Student: The target is a histidine kinase from Alphaproteobacteria, possibly just one domain. The site spans an exposed strand and its neighboring helices.

Target sequence: MLAGQLMDLRSMLHRQGVIFAYSGYVTEPVLSGVGEALKQKLTIDDADTKTLRSVFAVFVEQMQNIIRYSAEKARQEMPPADEQGALMEMRYGILTIGREGNDYVVCAGNLVRKDDAGRLAERLEKVRNMSKDDLKILYKEQLRADPEQGSKGAGLGLTEIARRASKPIEYDFADVDGDHVFFALRATI

Starting minibinder: MTENEKLFKKQLQANKEINEILRKKGYKKPVPLIYVPDSDDEEKQKKELKIFLKALKDIKKVFS

Folding the sequences together gives this model.
Amino acid sequence: MLAGQLMDLRSMLHRQGVIFAYSGYVTEPVLSGVGEALKQKLTIDDADTKTLRSVFAVFVEQMQNIIRYSAEKARQEMPPADEQGALMEMRYGILTIGREGNDYVVCAGNLVRKDDAGRLAERLEKVRNMSKDDLKILYKEQLRADPEQGSKGAGLGLTEIARRASKPIEYDFADVDGDHVFFALRATI
Amino acid sequence: MTENEKLFKKQLQANKEINEILRKKGYKKPVPLIYVPDSDDEEKQKKELKIFLKALKDIKKVFS
């Protein structure tokens, strides 16, 4: 049962060009651990510096999107003392890294509420069609709008993903239930 | 069985252990971290399998 299911998953990932997949709760320590493995893999592949930086940057932003915005949540055990008065929430999502020809492909997905999907789609369409120069301008504008927290806005992460991608970003939504859709974002680098 | 087959099976066992830790704590069932070799080079496969096994051990510590 479990071994057979994992072997079936492995075969499907291989046919799709996927090098690795993580699906589960995403926290900052998980992001760090997977990120270290990704950096070492890219070094073994002898990826050039620009490619390594872009793949890693998009990986970080995709994982951060799951951490911040996934509608699938669970409570973590009591937080460390430096997070006073709040229970930490862990957010569930999926991330894959793969190859398509000579390109790296970074995909992520998470559950979102239907109420939020329209606004997310509007942001994605905006950045998907922008030139690299216009994305730089948008990024600076987004920093000015939140100067203390330059990287916390959802717009900053999407802008960075779009800026790093070699092709227009791809996204879609799949129906899940009456209140939720599953959001997926694919970046080719 | 070859060394790389043994390393891949260690990956599967590590994912099973992480899933059991999370299930015992009442968390939603995860899909494991799966690395799939993208090269026929056995030495490259071995290096990469060891890298992702370490990542799995680190993730296990996070949820322990």
């Amino acid at each position: 049962m479990l071994a057979g299911q994992l072997m079936d998953l492995r075969s499907m990932l291989h046919r799709q060009g996927v090098i690795f997949a993580y699906s589960g709760y995403v926290t900052e320590p998980v992001l760090s651990g997977v990120g270290e493995a990704l950096k070492q893999k890219l070094t073994i592949d002898d990826a050039d510096t620009k490619t390594l930086r872009s793949v890693f940057a998009v990986f970080v932003e995709q994982m951060q999107n799951i951490i911040r915005y996934s509608a699938e949540k669970a409570r973590q055990e009591m937080p460390p003392a430096d997070e006073q008065g709040a229970l930490m929430e862990m957010r569930y999502g999926i991330l894959t890294i793969g190859r398509e020809g000579n390109d790296y492909v970074v995909c992520a997905g998470n559950l979102v509420r239907k109420d939020d999907a329209g606004r997310l789609a509007e942001r994605l369409e905006k950045v998907r069609n922008m030139s690299k120069d216009d994305l730089k301008i948008l990024y600076k504008e987004q920093l000015r709008a939140d100067p203390e927290q330059g990287s916390k806005g959802a717009g900053l992460g999407l802008t960075e993903i779009a800026r790093r991608a070699s092709k227009p970003i791809e996204y879609d939504f799949a129906d899940v239930d009456g209140d939720h859709v599953f959001f997926a974002l694919r970046a080719t680098i | 069985m070859t060394e790389n087959e043994k390393l891949f099976k260690k990956q599967l066992q590590a994912n099973k252990e992480i899933n059991e830790i999370l299930r015992k704590k009442g968390y939603k069932k995860p899909v494991p971290l799966i690395y799939v070799p993208d090269s026929d080079d056995e030495e490259k496969q071995k290096k990469e399998l060891k890298i992702f096994l370490k990542a799995l051990k680190d993730i296990k510590k996070v949820f322990s």

How do they fit together?

Tutor: The binder pairs a strand with the target's, while its two helices and loops make contacts on either side. All structures and binding effects here are computed predictions, not experimental measurements.

Student: What does F8L+Y35R do to the binder?

Tutor: It is predicted to impair binding greatly. Originally, F8 rests against target R10, and Y35 against target I19 and F20. The mutant cannot be placed reliably. Losing aromatic packing may matter, but neither replacement can be singled out.

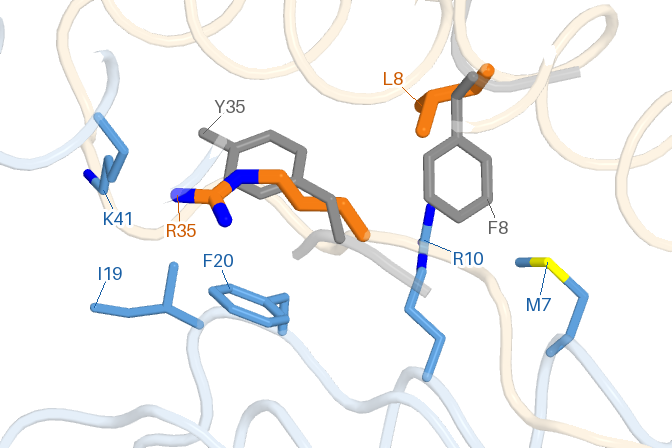
F8L+Y35R is overlaid on the earlier pose near target R10, I19 and F20, with old side chains gray, new ones orange and target residues blue. Dashes in these pictures mark polar contacts in a single prediction; the description keeps to bonds found in a majority of the models.

Student: And F8E+K16I+I51V?

Tutor: This ranks higher than the start and becomes the running best. In the first helix, E8 trades packing for a salt bridge with target R10, while I16 grazes target M1 and L6. In the second, V51 keeps contact with target A37 and Q40. Charge pairing plausibly helps, though it is not isolated.

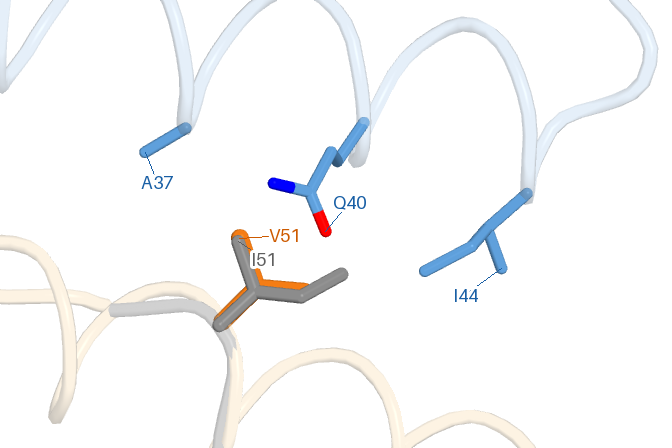
I51V is shown beside target A37, Q40 and I44.

Student: What about adding L12I+L49Y?

Tutor: The pair is predicted to boost binding and is carried forward. Binder position 12 shifts from target L6 and M7 to A3 and M7. Position 49, previously without a lasting partner, now hydrogen-bonds to target R10, which leucine's side chain cannot do. Either replacement could be responsible.

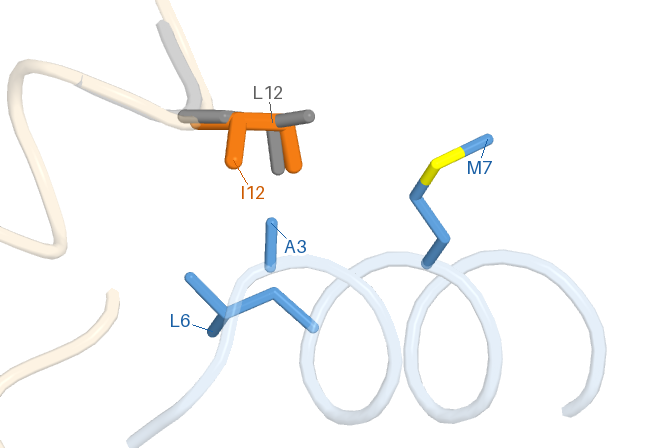
L12I appears with target A3, L6 and M7.

Student: How does E8W+I34V+D38E fare?

Tutor: It ranks far lower than the running best. W8 still lies against target R10 but cannot form the salt bridge. The shorter V34 keeps its strand pairing but loses R10, while E38 preserves the loop's contacts. A looser hold on R10 may explain the drop.

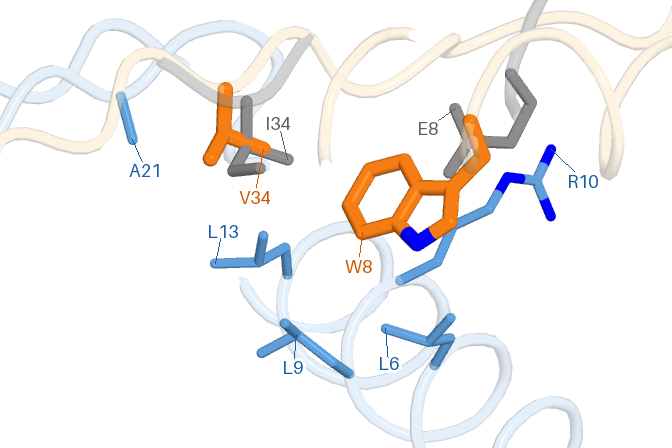
E8W+I34V is drawn with target R10, L13 and A21.

Student: And V31T+I34V+F63L?

Tutor: This is expected to be a much weaker binder. T31 and V34 keep their partners, but L63, ending the second helix, loses phenylalanine's contacts with target Y25, V30 and M90. Binder Y27 also loses hydrogen bonds. Leucine may fill that hydrophobic patch poorly, although the other replacements could contribute.

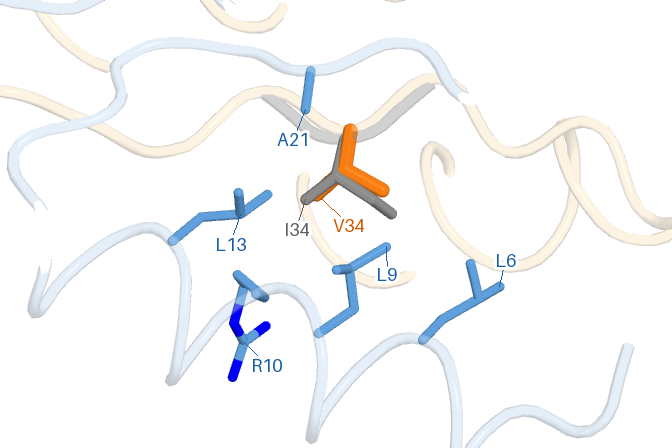
I34V is shown near target R10, L13 and A21.

Student: What happens with F63D alone?

Tutor: It is predicted to diminish binding sharply, and no dependable pose emerges. A small, charged side chain presumably cannot replace the ring against target Y25, V30 and M90.

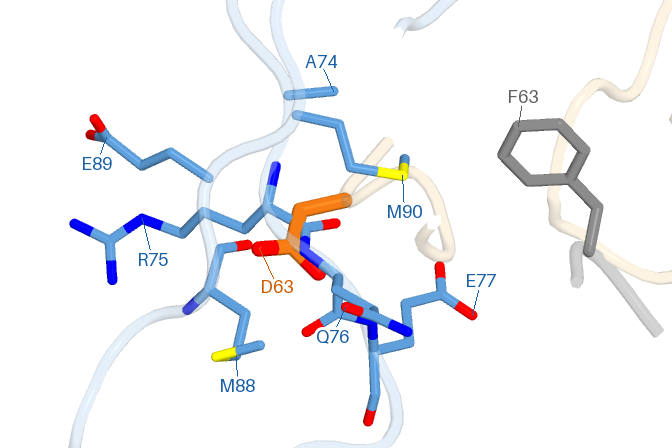
F63D is overlaid on the earlier pose, with target R75, Q76 and M90.

Student: And Y35L?

Tutor: That ranks lower. On the binder strand, Y35 sits against target I19, whereas leucine only brushes R10, I19 and F20. The broad ring probably covers this surface better.

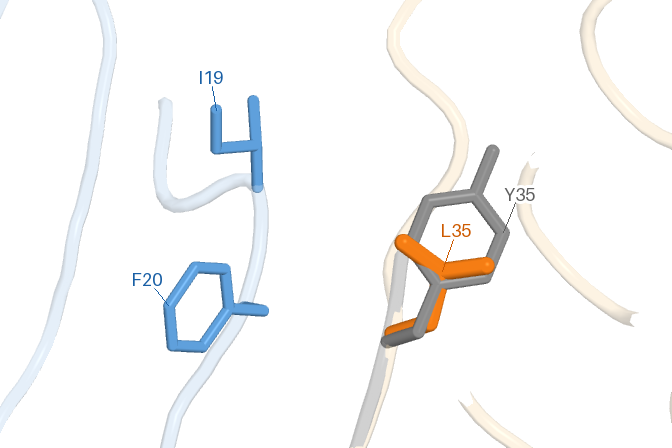
Y35L appears beside target I19 and F20.

Student: What does Y49F+F63N do?

Tutor: It is predicted to impair binding severely, leaving the pose uncertain. F49 lacks the hydroxyl for bonding to target R10, and polar N63 replaces the ring against target Y25, V30 and M90. The other position 63 mutants make F63N the likelier cause, without clearing Y49F.

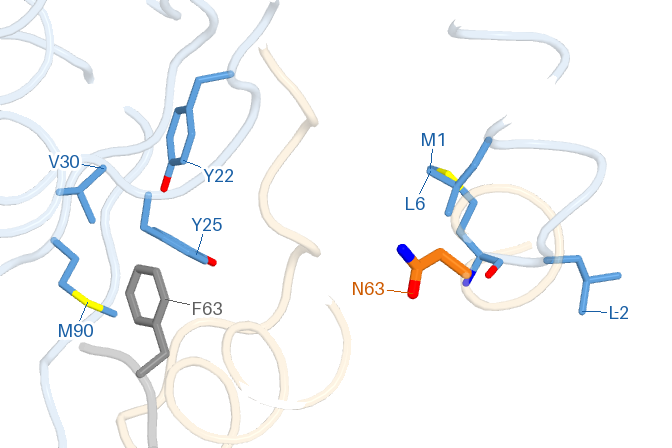
F63N is overlaid on the earlier pose near target Y25, V30 and M90.

Student: How about P32Y?

Tutor: It is predicted to improve binding and joins the running best. This strand position keeps its backbone hydrogen bond with target S23, while its packing moves from S23 to L6. Nearby, binder K29 gains a backbone hydrogen bond to target Y25. Tyrosine's reach and a resettled loop may both help, despite some contacts lost by binder I16 and Y27.

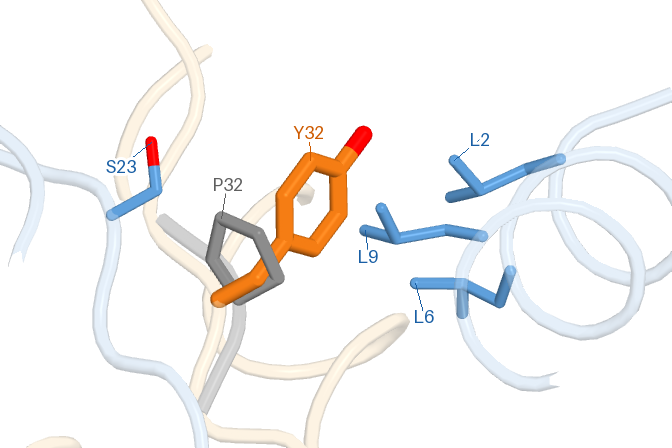
P32Y is drawn with target L2, L6, L9 and S23.

Student: And K29L?

Tutor: It ranks about level, so K29 stays. Leucine gives up the loop's salt bridge with target E72 but retains the backbone bond to Y25 and adds packing there, perhaps an even trade.

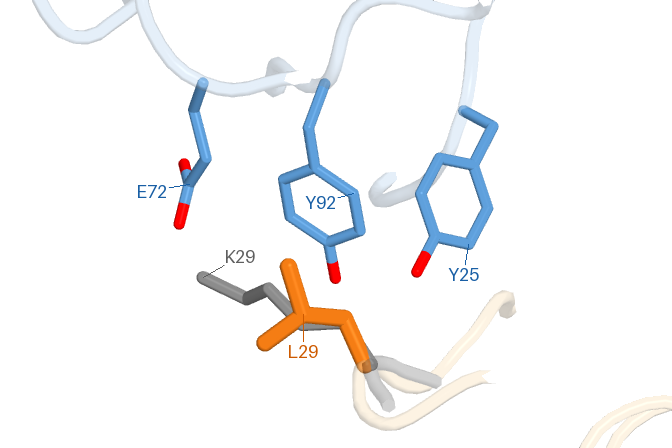
K29L is shown among target Y25, E72 and Y92.

Student: What about Q11W?

Tutor: Predicted binding hardly changes, and the replacement is not kept. Q11 skims target R10, whereas tryptophan leans on both L6 and R10. Packing lost elsewhere, including binder L33 against target F20, may cancel the gain.

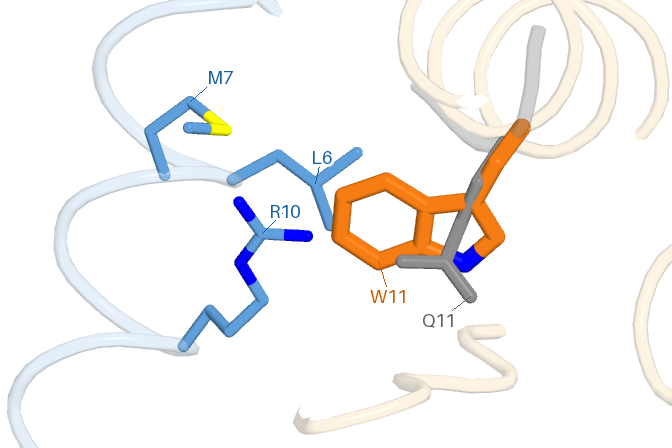
Q11W appears with target L6, M7 and R10.

Student: And Y27I+E42P+V62I?

Tutor: It is expected to bind about as well, so the running best stands. In the loop, I27 keeps target Y25 but loses Q76 and M90. I62 meets target P29 and V30 as valine does, and binder position 42 has no persistent contact either way.

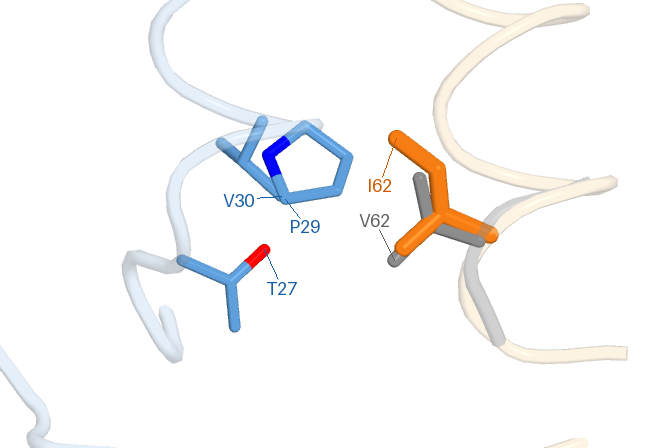
V62I is drawn beside target T27, P29 and V30.

Student: How does K47Q+E48Y compare?

Tutor: It ranks much the same and is set aside. Binder position 47 still only grazes target I44. Y48 gives up a salt bridge with target K41 but swaps a like-charge approach to D45 for a hydrogen bond, which may compensate.

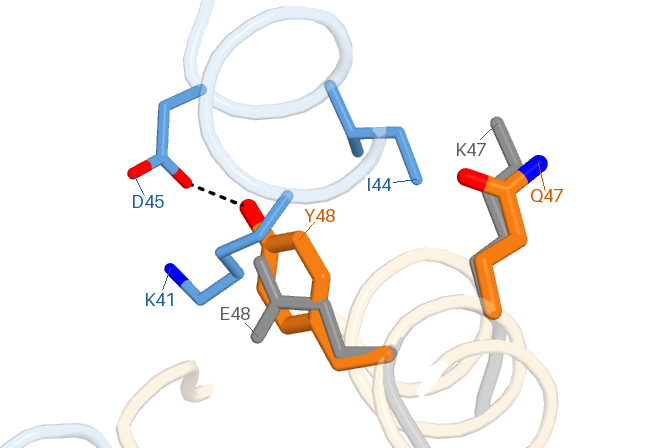
K47Q+E48Y is shown with target K41, I44 and D45.

Student: What about I16F+Y27H+P30L?

Tutor: Predicted binding is essentially unchanged, and none is retained. F16 still contacts target L2, and L30 keeps the backbone bond to target Y92. H27 stays on target Y25, exchanging contacts with Q76 and M90 for a hydrogen bond to R75's backbone. These positions seem tolerant.

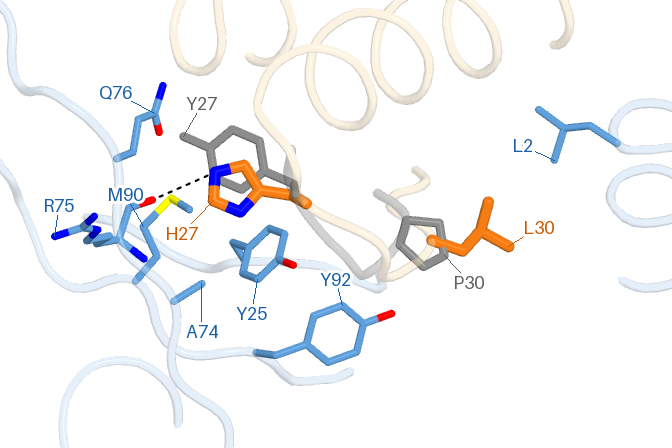
Y27H+P30L appears near target Y25, R75 and Y92.

Student: And V31W+F52D?

Tutor: This mutant is expected to be a far weaker binder. W31 adds a hydrogen bond to target Y22 but leaves Y25. D52, in the second helix, forms a salt bridge with target K41 but loses phenylalanine's contacts with F20 and A37. Lost hydrophobic packing probably outweighs the new polar bonds, though tryptophan's bulk may also hurt.

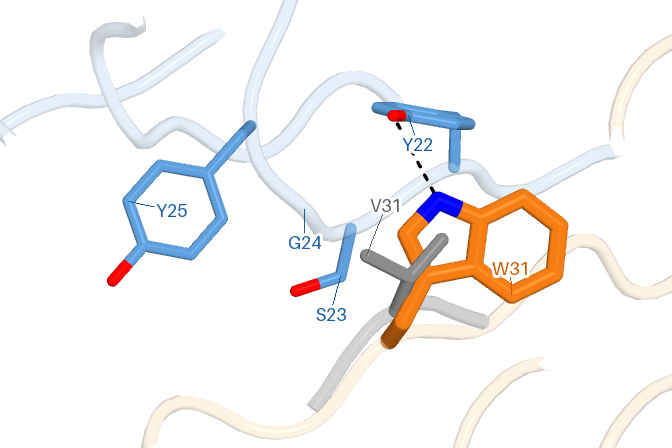
V31W is drawn with target Y22, S23, G24 and Y25.

Student: Which design is best overall?

Tutor: The one carrying F8E+L12I+K16I+P32Y+L49Y+I51V. It ranks far higher than the start, with a confidently predicted interface.

Its sequence: MTENEKLEKKQIQANIEINEILRKKGYKKPVYLIYVPDSDDEEKQKKEYKVFLKALKDIKKVFS

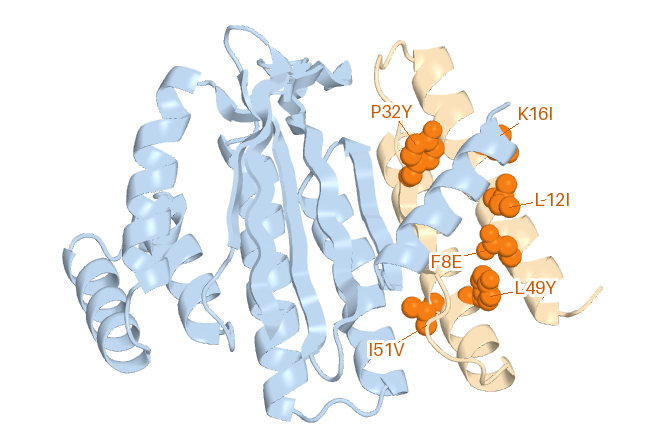
The final complex shows the target in pale blue and the binder in pale orange, with side chains that differ from the start as orange spheres.

Student: So what does this target want from a binder?

Tutor: The predictions favor a strand whose positions 32, 34 and 36 pair with the backbone of target S23, A21 and I19. Single replacements support tyrosine at binder positions 32 and 35. Keeping I34 is prudent, since both mutants with valine there rank far lower, albeit with other replacements present.

On the second helix, they favor aromatic rings over hydrophobic patches: F63 against target Y25, V30 and M90 and, less certainly, F52 against target F20 and A37. Target R10 appears to suit an acidic partner at binder position 8 and a hydroxyl at 49.

Binder positions 11, 27, 29, 47 and 48 look more forgiving. The predictions argue against exchanging the rings at 35, 52 and 63 for aliphatic or polar side chains like those described here, even when a new salt bridge results.